Designing an antibody against an EthD domain-containing protein

This site on an EthD domain-containing protein from Rhodobacterales poses a problem of mixed chemistry. Its mostly helical surface sets acidic and basic side chains beside nonpolar ones, and a binder must accommodate them all at close range. The structures and binding outcomes described here are computational estimates, and none has been measured.

Target sequence: MFVRCAFFKGKIKDGMEADFHIHWRENLLPLWSAFPNLQELRVMREVESDDPDSPFPLVMAMKFKTRDDIEEALNSPTRWQSKEVSKRLFDMFDGHVIHTVFAADQFDPM

Starting antibody Fv: VH: EVQLVQSGAEVKKPGASVKVSCKASGYTDIFYIIHWVRQAPGQGLEWIGGIIFVNGRAKYRQKFQGRVTMTADTSTSTVYMELSSLRSEDTAVYYCARKPLVTLLVPGDGSNLVWGQGTLVTVSS VL: DVQVTQSPSSLSASVGDRVTITCRSSQSIDPYYAPYAFSWYLHKPGKAPQLLIYEASKRASGVPDRFSGSGSGTDFTLTISSLQPEDFATYYCMQGDLPVLTFGQGTKVEIK

Co-folded model of the target and the binder:
């Protein structure tokens, strides 16, 4: 199982927090949800951190079965459209996005 | 301007299937969802399911799971809803409704649902 | 599954009356997004549903200003400030949470 994460490292511009969250929810979430081979999508908003110097106002995690499934999704028309729509999100954001692919294991609680 | 044109009225017997078409014209962007909603006589609006046109992925209301199939034909900009094992309570007007996935790219009210004209399906002996 | 409870189920009113219809969602949506998920429709027999209010409070094009919407979180209200003869119809709220649509049960507004 593989999870591709997008880490939004930085700060939302002053006075734009609501617009930032409305934009991704209204205009990006539908596209992200439509990526081919996607098994699960989590979009997480930071509530608190023990490192105030490294804020992550938004983290997106996409679950896929295989790494080939990720490659197919990244070369899709839906991914290209999401990159274009993301430009407005970045206009509201001072920082950068880090993409990381994790090999992930799931365990039941004891 | 997007218009949705549905196929004509159908009369079916119990146990049969019906396949209703919904053709989009005037705007052919691929990033939209087609919902299917019905209204039986004396009843409210009932969501049946939806299909994301670009990937053909559908989600159905649990009540219809196993009896409904939605498909998309990208070459004709047409979506189909097939309902099987028809019962008398499936008598209704069936609507398709289109919503763009991205409101930023669609001006004004166009980001909301655009409805087809409706298709009457009558299930009777 | 999200449920949307609409009330009243029906009402009788006269031309000029103030009418209030409410909807309550069983599930709280993200506070930034909750109003954006909510809309109101007018439906008359033989016609497709007509959008009245979207994003909880925005009037659709051509909708008279006697129609207003409000609400956030789980509670939403449609108000018709002065009922007109063409307003006798069935009204539905709708919560959209892609890919799912959830309608309220409807409110039939009838002439007294």
């Amino acid at each position: 199982m593989f999870v591709r994460c997008a880490f939004f490292k930085g700060k939302i511009k002053d006075g734009m927090e609501a617009d930032f969250h409305i934009h991704w929810r209204e205009n990006l979430l539908p596209l992200w949800s439509a990526f081919p081979n996607l098994q699960e999508l989590r979009v997480m908003r930071e509530v608190e951190s023990d490192d105030p110097d490294s804020p992550f106002p938004l983290v997106m995690a996409m679950k896929f079965k295989t790494r080939d499934d990720i490659e197919e999704a990244l070369n899709s028309p839906t991914r290209w459209q999401s990159k274009e729509v993301s430009k407005r999100l970045f206009d509201m954001f001072d920082g950068h996005v880090i993409h990381t692919v994790f090999a992930a294991d799931q365990f039941d609680p004891m | 301007e997007v218009q949705l044109v549905q196929s004509g009225a159908e009369v079916k017997k119990p146990g049969a299937s019906v396949k209703v078409s919904c053709k989009a014209s005037g705007y052919t962007d691929i990033f939209y969802i087609i919902h299917w909603v019905r209204q039986a006589p004396g009843q409210g609006l009932e969501w049946i399911g939806g299909i994301i046109f670009v990937n053909g992925r559908a989600k159905y209301r649990q009540k219809f799971q196993g009896r409904v199939t939605m498909t998309a034909d990208t070459s004709t900009s047409t979506v189909y809803m097939e309902l099987s094992s028809l019962r008398s309570e499936d008598t209704a007007v069936y609507y398709c409704a289109r919503k763009p996935l991205v409101t930023l790219l669609v001006p004004g009210d166009g980001s909301n649902l655009v409805w087809g004209q409706g298709t009457l399906v009558t299930v009777s002996s | 599954d999200v449920q949307v409870t609409q009330s009243p189920s029906s009402l009788s009113a006269s031309v000029g009356d103030r009418v209030t219809i409410t909807c309550r969602s069983s599930q709280s949506i993200d506070p930034y997004y909750a109003p954006y998920a909510f809309s109101w429709y007018l439906h008359k027999p033989g016609k497709a549903p007509q959008l009245l209010i979207y994003e909880a409070s925005k009037r659709a094009s051509g909708v008279p200003d006697r129609f207003s919407g409000s609400g956030s979180g789980t509670d939403f209200t449609l108000t018709i400030s002065s009922l007109q003869p063409e307003d006798f119809a069935t009204y539905y709220c709708m919560q959209g949470d892609l890919p799912v649509l959830t309608f309220g049960q409807g409110t039939k507004v009838e002439i007294k």

Numbering is sequential along each chain. Antibody residues are marked heavy-chain or light-chain, and all other numbered residues are the target's. Each round edits the baseline, the best design so far.

1. What is the verdict on lysine in place of light-chain Tyr36, which rests against the target's Ile22? Favourable: predicted binding improves, and the edit joins the baseline. Lysine keeps the Ile22 contact and adds a salt bridge to Glu26. It probably suits this spot by offering both a nonpolar stem and a positive tip.

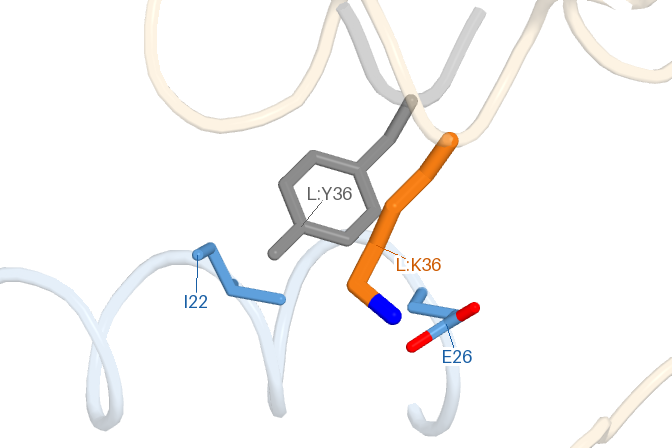
Lysine (new, orange) in place of light-chain Tyr36 (old, gray), with target Ile22 and Glu26 (blue). These views use one predicted model apiece and draw its polar contacts as dashes; the text follows the consensus of the predictions, so the two can differ.

2. Does proline in place of heavy-chain Thr103, which hydrogen-bonds to Glu26 and Asn27, favour binding or disfavour it? The prediction favours it, so proline is carried forward. It still lies against Glu26, although those hydrogen bonds disappear, as does the salt bridge from light-chain Asp30 to Arg45. The contacts do not explain the gain; the ring may stiffen the loop in a useful shape.

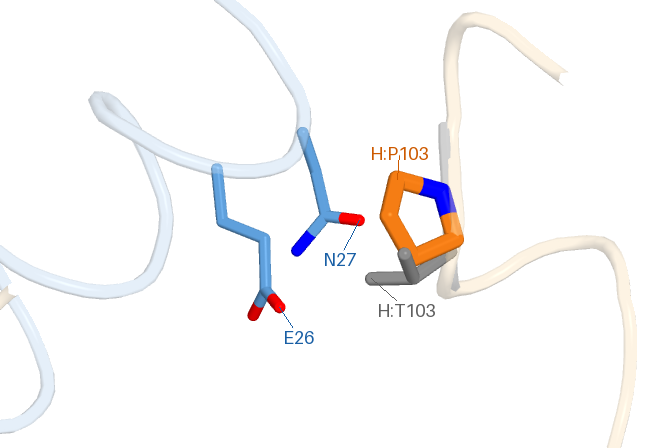
Proline in place of heavy-chain Thr103, with target Glu26 and Asn27.

3. Does arginine in place of light-chain Glu55, which sits near the similarly charged Glu26, outperform the baseline? No, predicted binding is on par, and the baseline stands. Arginine forms a salt bridge with Glu26 while light-chain Lys36 loses its own, so one charge pair seems simply to replace another.

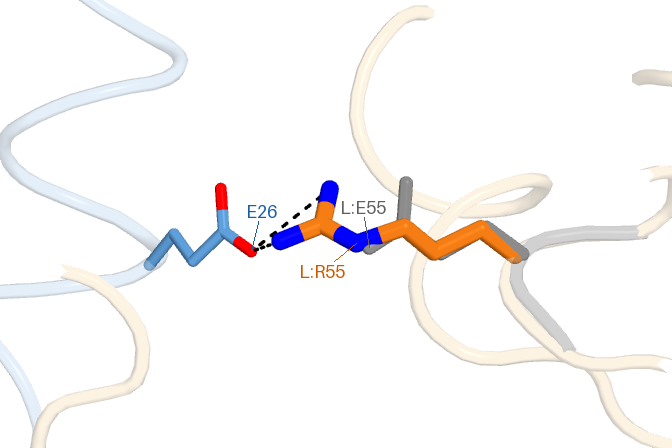
Arginine in place of light-chain Glu55, with target Glu26.

4. How does predicted affinity change with glutamate in place of heavy-chain Leu104, which touches Asn27 and Arg88 and makes a backbone hydrogen bond to Asn27? It holds steady, and leucine stays. Glutamate keeps the backbone bond, hydrogen-bonds to His23 and forms a salt bridge with Arg88. The cost of drawing a charge out of water may cancel these gains.

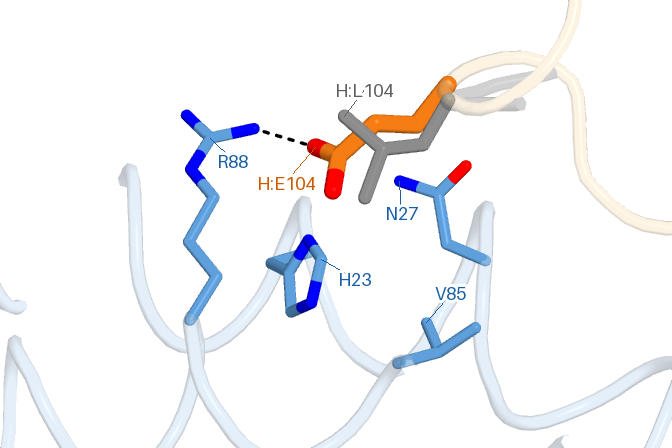
Glutamate in place of heavy-chain Leu104, with target His23, Asn27, Val85 and Arg88.

5. What is the verdict on valine in place of heavy-chain Arg57, tyrosine in place of heavy-chain Leu101 and serine in place of light-chain Asp97? The old residues respectively graze Ser33 and Leu38, touch Pro30 and pair with Arg25. The result is unfavourable, with far weaker predicted binding, and the baseline stands. No reliable pose emerges, so crowding near Pro30 and a lost salt bridge are only possibilities.

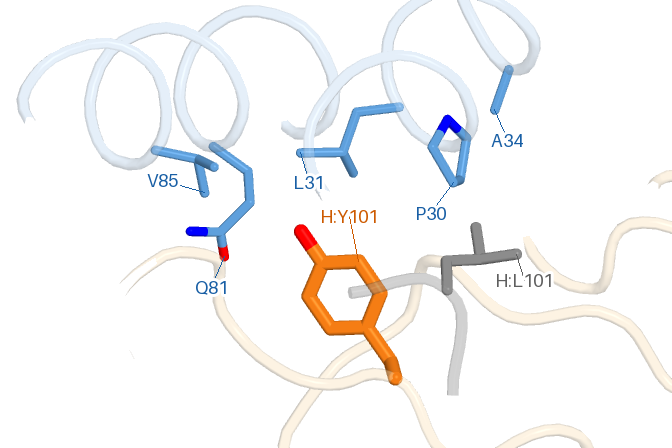
Tyrosine in place of heavy-chain Leu101, laid onto the earlier pose, with target Pro30, Leu31, Ala34, Gln81 and Val85.

6. Does glutamine in place of heavy-chain Phe31, which nestles among Leu31, Pro77, Thr78 and Gln81, favour binding or disfavour it? It disfavours predicted binding, so phenylalanine stays. Glutamine offers only a hydrogen bond to Gln81, apparently a poor exchange for a broad ring covering this patch.

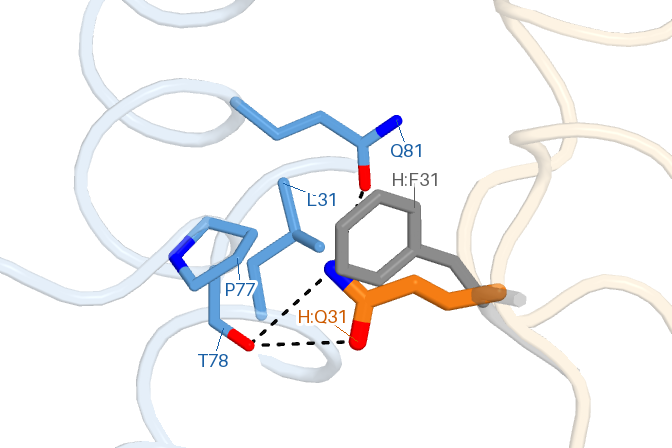
Glutamine in place of heavy-chain Phe31, with target Leu31, Pro77, Thr78 and Gln81.

7. Does a variant with methionine in place of heavy-chain Pro103, glycine in place of light-chain Tyr32 and isoleucine in place of light-chain Tyr33 outperform the baseline? The proline touches Glu26, the first tyrosine Ala18 and Ile22, and the second Arg25 and Glu26. The variant is predicted to underperform by far and is dropped. Methionine keeps Glu26 and adds a backbone hydrogen bond to Asn27, but glycine makes no lasting contact and isoleucine keeps only Arg25. Lost aromatic surface and looser loops may both contribute.

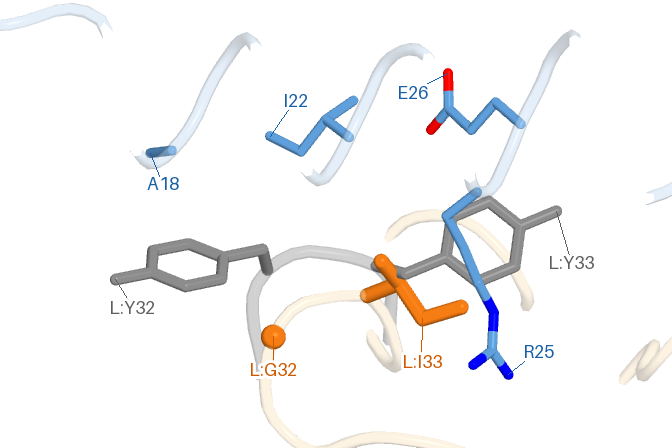
Glycine and isoleucine in place of light-chain Tyr32 and Tyr33, with target Ala18, Ile22, Arg25 and Glu26.

8. What happens to predicted affinity with tryptophan in place of heavy-chain Asn55, which hydrogen-bonds to the backbone of Ala34? It falls sharply, and asparagine stays. Tryptophan touches Ala34, Pro36 and Thr78 and hydrogen-bonds to Thr78, but gives up the backbone bond. A small polar group seems to suit this spot better than a bulky ring.

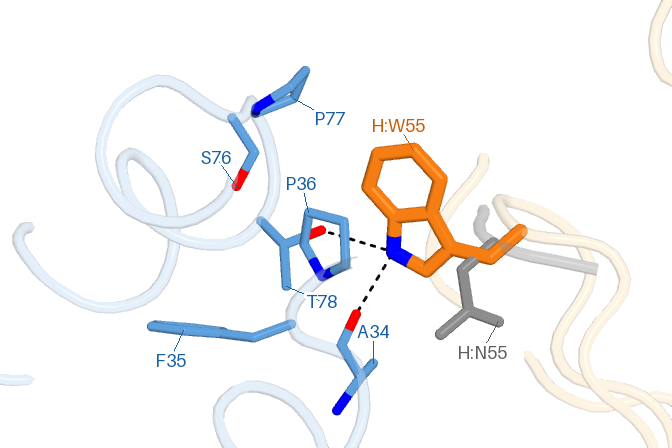
Tryptophan in place of heavy-chain Asn55, with target Ala34, Phe35, Pro36 and Thr78.

9. What is the verdict on tyrosine in place of heavy-chain Phe31, isoleucine in place of heavy-chain Leu101 and arginine in place of light-chain Asp97? The originals meet the patch around Leu31, the ring of Pro30 and the charge of Arg25, respectively. Predicted binding is much weaker, and no edit is kept. The pose shifts: tyrosine leaves Leu31 and Gln81 for Pro36, isoleucine moves to Ala34, and arginine pairs with Glu26 while approaching Arg25. Charge repulsion and altered packing may share the blame.

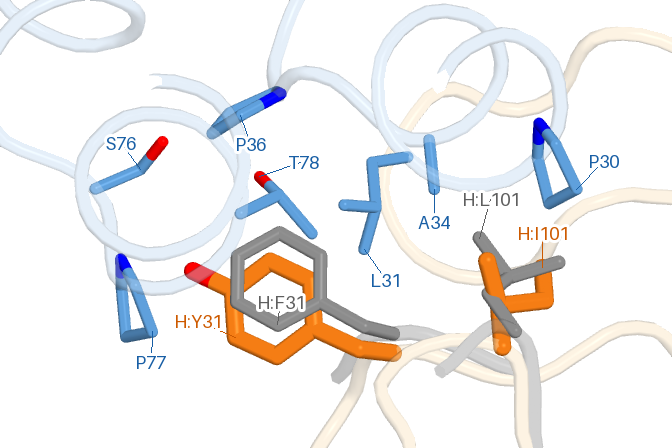
Tyrosine and isoleucine in place of heavy-chain Phe31 and Leu101, with the old binder laid onto the new pose near target Pro30, Leu31, Ala34, Pro36, Pro77 and Thr78.

10. Do lysine in place of heavy-chain Arg57, aspartate in place of heavy-chain Val102 and arginine in place of light-chain Lys36 favour binding? The old arginine skims Ser33 and Leu38, the valine touches Asn27, Leu31 and Val85, and the old lysine meets Ile22 and Glu26. Together they strongly disfavour predicted binding and are discarded. The pose is too uncertain to read, though a charge beside nonpolar Leu31 and Val85 could be costly.

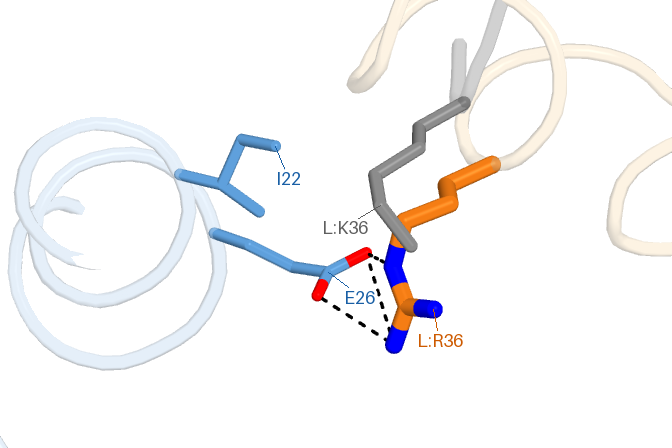
Arginine in place of light-chain Lys36, with target Ile22 and Glu26.

11. Does alanine in place of heavy-chain Leu101, which leans on Pro30, outperform the baseline? No, its predicted binding is far weaker, and leucine stays. Alanine only brushes Glu26 and Pro30. This lone edit suggests that the position needs enough nonpolar reach to cover the target's proline ring.

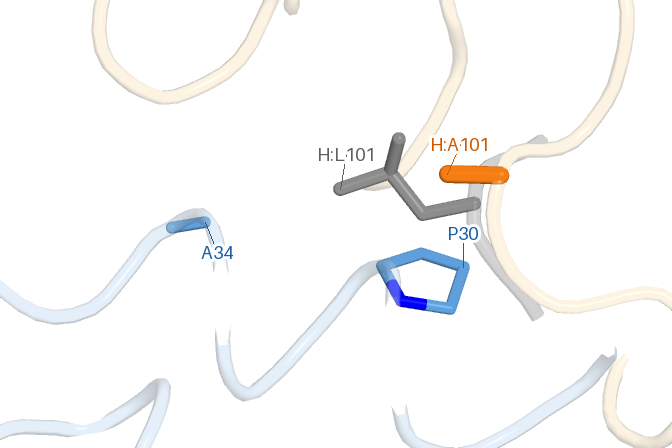
Alanine in place of heavy-chain Leu101, with target Pro30 and Ala34.

12. How does predicted affinity respond to leucine in place of light-chain Ile29, aspartate in place of light-chain Pro35 and phenylalanine in place of light-chain Leu98? The isoleucine grazes Arg25, the proline has no stable contact, and the old leucine touches Pro30. Predicted affinity rises greatly, and all three edits enter the baseline. The first two positions gain no contacts, while phenylalanine spans Leu29, Pro30 and Ser33. Heavy-chain Ile52, Val54 and Asn55 also gain contacts around target Ser33 and Ala34. Broader packing is a plausible cause, but no edit is tested alone.

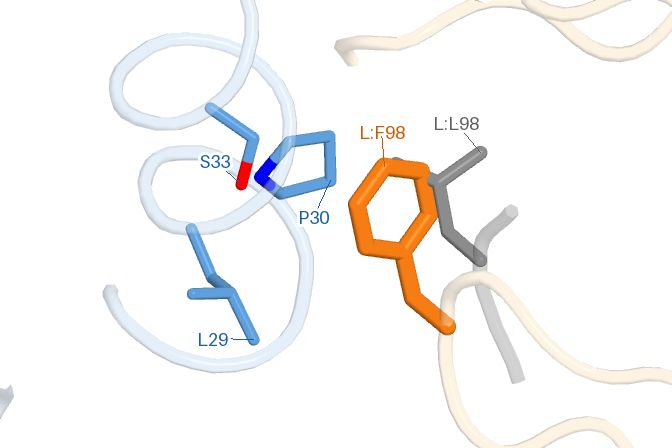
Phenylalanine in place of light-chain Leu98, with target Leu29, Pro30 and Ser33.

13. What is the verdict on alanine in place of heavy-chain Phe31, isoleucine in place of heavy-chain Asn55 and arginine in place of light-chain Tyr33? The originals respectively cover the Leu31 patch, hydrogen-bond to the backbone from Ser33 to Phe35, and lie against Arg25 and Glu26. Predicted binding is far weaker, so the baseline stands. Alanine loses its patch, isoleucine touches Ala34 without hydrogen bonds, and arginine pairs with Glu26 but sits near positive Arg25. Each could contribute.

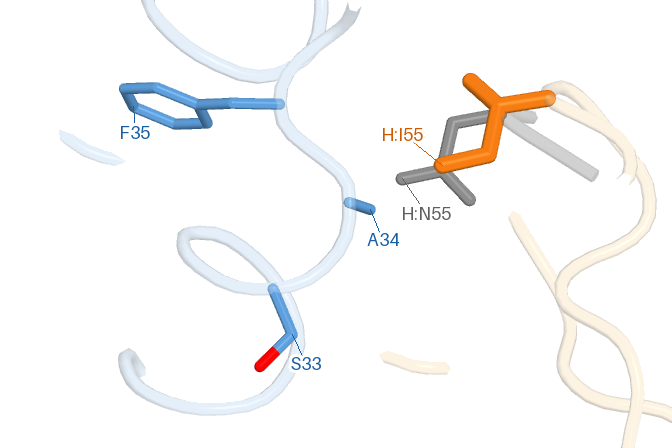
Isoleucine in place of heavy-chain Asn55, with target Ser33, Ala34 and Phe35.

14. Do leucine in place of heavy-chain Arg57, tyrosine in place of heavy-chain Pro103 and tryptophan in place of light-chain Asp30 favour binding? The arginine now hydrogen-bonds to the backbone of Leu38 and Gln39, the proline touches Glu26 and Asn27, and the aspartate pairs with Arg25 and Arg45. The edits disfavour predicted binding and are dropped. Leucine scarcely reaches Ser33, tyrosine touches only Glu26, and tryptophan lies across His21, Trp24, Arg25 and Arg45. The added packing probably fails to repay the lost polar bonds.

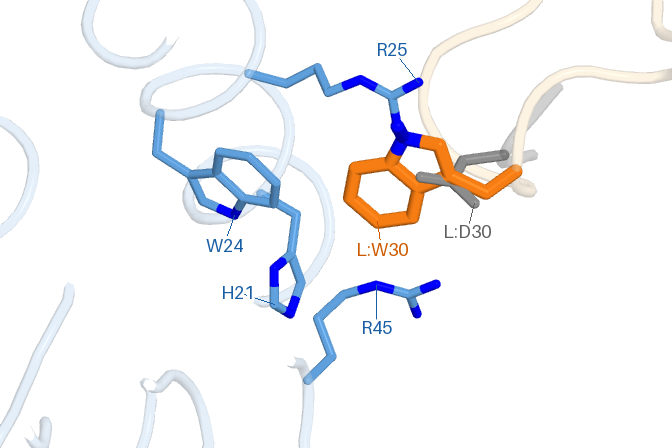
Tryptophan in place of light-chain Asp30, with target His21, Trp24, Arg25 and Arg45.

15. Does a variant with arginine in place of heavy-chain Phe31, phenylalanine in place of heavy-chain Leu101 and asparagine in place of light-chain Asp97 outperform the baseline? The originals still engage the Leu31 patch, Pro30 and Arg25. The variant falls far short in predicted binding and is set aside. In a shifted pose, arginine meets Asn27, Pro30 and Leu31, phenylalanine finds no steady partner, and asparagine holds Arg25 by a hydrogen bond instead of a salt bridge. The combination appears to upset the overall fit.

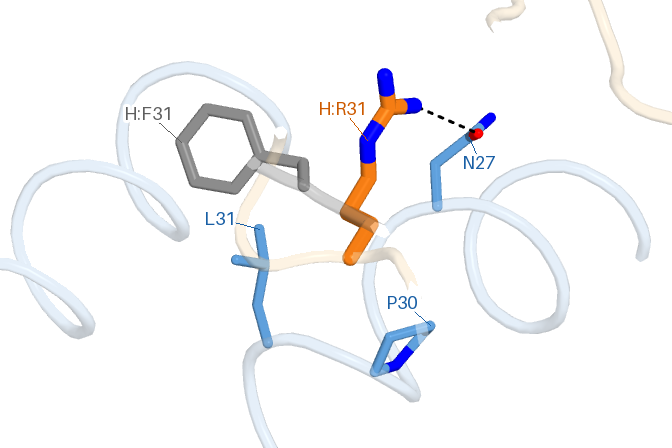
Arginine in place of heavy-chain Phe31, with the old binder laid onto the new pose near target Asn27, Pro30 and Leu31.

16. What becomes of predicted affinity with phenylalanine in place of heavy-chain Asn55, which hydrogen-bonds to the backbone of Ser33, Ala34 and Phe35? It falls steeply, and asparagine stays. The ring settles against Pro36 and Thr78, while packing elsewhere at Leu29, Ser33 and Ala34 is lost. As with tryptophan, bulk seems unable to replace the small amide's backbone bonds.

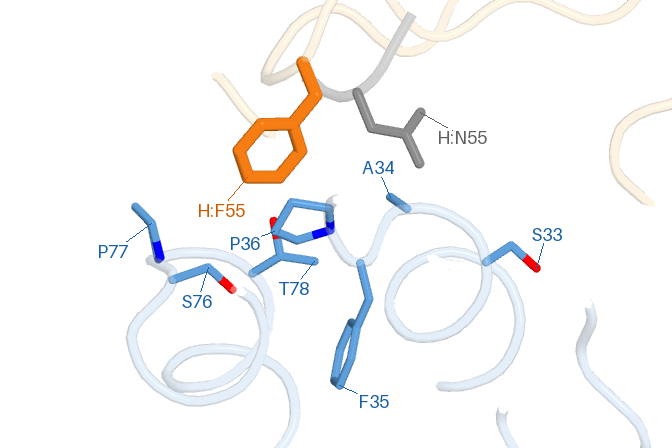
Phenylalanine in place of heavy-chain Asn55, with target Ser33, Ala34, Phe35, Pro36 and Thr78.

17. What is the verdict on isoleucine in place of light-chain Leu29, proline in place of light-chain Asp35 and phenylalanine in place of light-chain Pro99? The leucine grazes Arg25, and the other two make no lasting contact. Predicted binding is weaker, and the baseline stands. Contacts at these positions are unchanged, though heavy-chain Pro103 loses Asn27. The contacts explain little; an indirect effect on loop shape is possible.

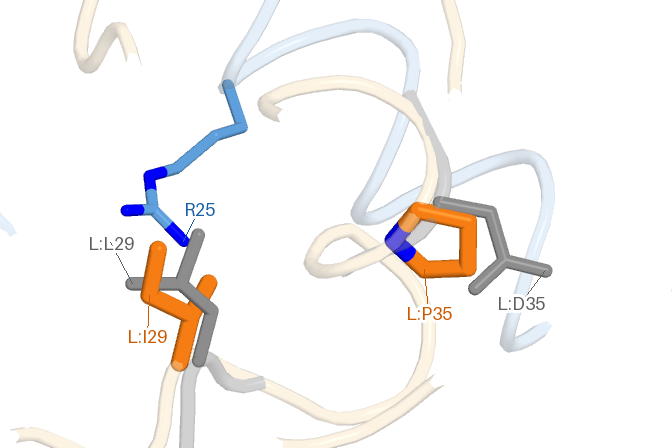
Isoleucine and proline in place of light-chain Leu29 and Asp35, with target Arg25.

The best design comes from round 12, with a confidently modelled interface and far better predicted binding than the start. It carries heavy-chain Pro103 and light-chain Leu29, Asp35, Lys36 and Phe98.

Final sequence: VH: EVQLVQSGAEVKKPGASVKVSCKASGYTDIFYIIHWVRQAPGQGLEWIGGIIFVNGRAKYRQKFQGRVTMTADTSTSTVYMELSSLRSEDTAVYYCARKPLVPLLVPGDGSNLVWGQGTLVTVSS VL: DVQVTQSPSSLSASVGDRVTITCRSSQSLDPYYADKAFSWYLHKPGKAPQLLIYEASKRASGVPDRFSGSGSGTDFTLTISSLQPEDFATYYCMQGDFPVLTFGQGTKVEIK

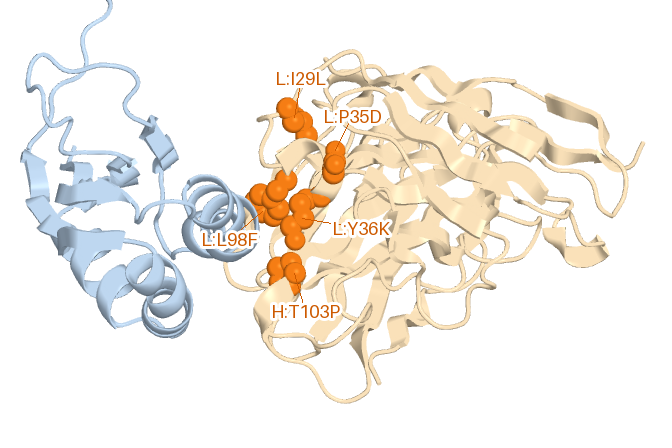
The final complex, with the target pale blue, the binder pale orange and side chains that differ from the start as orange spheres.

For this target, the predictions favour nonpolar cover around Pro30 and Leu31: an aromatic ring at heavy-chain 31 and leucine's reach at heavy-chain 101. They also favour a small amide at heavy-chain 55 for the target's backbone, proline at heavy-chain 103, and lysine at light-chain 36 to meet Ile22 and Glu26.

Grouped edits give less certain support to valine at heavy-chain 102, aromatic rings at light-chain 32, 33 and 98, and aspartates at light-chain 30 and 97 facing the target's arginines.

The predictions argue against bulky rings at heavy-chain 55, against shrinking the nonpolar contacts or making them polar, and probably against positive charge beside Arg25. An added salt bridge brings no clear predicted gain when it merely displaces another or replaces existing packing.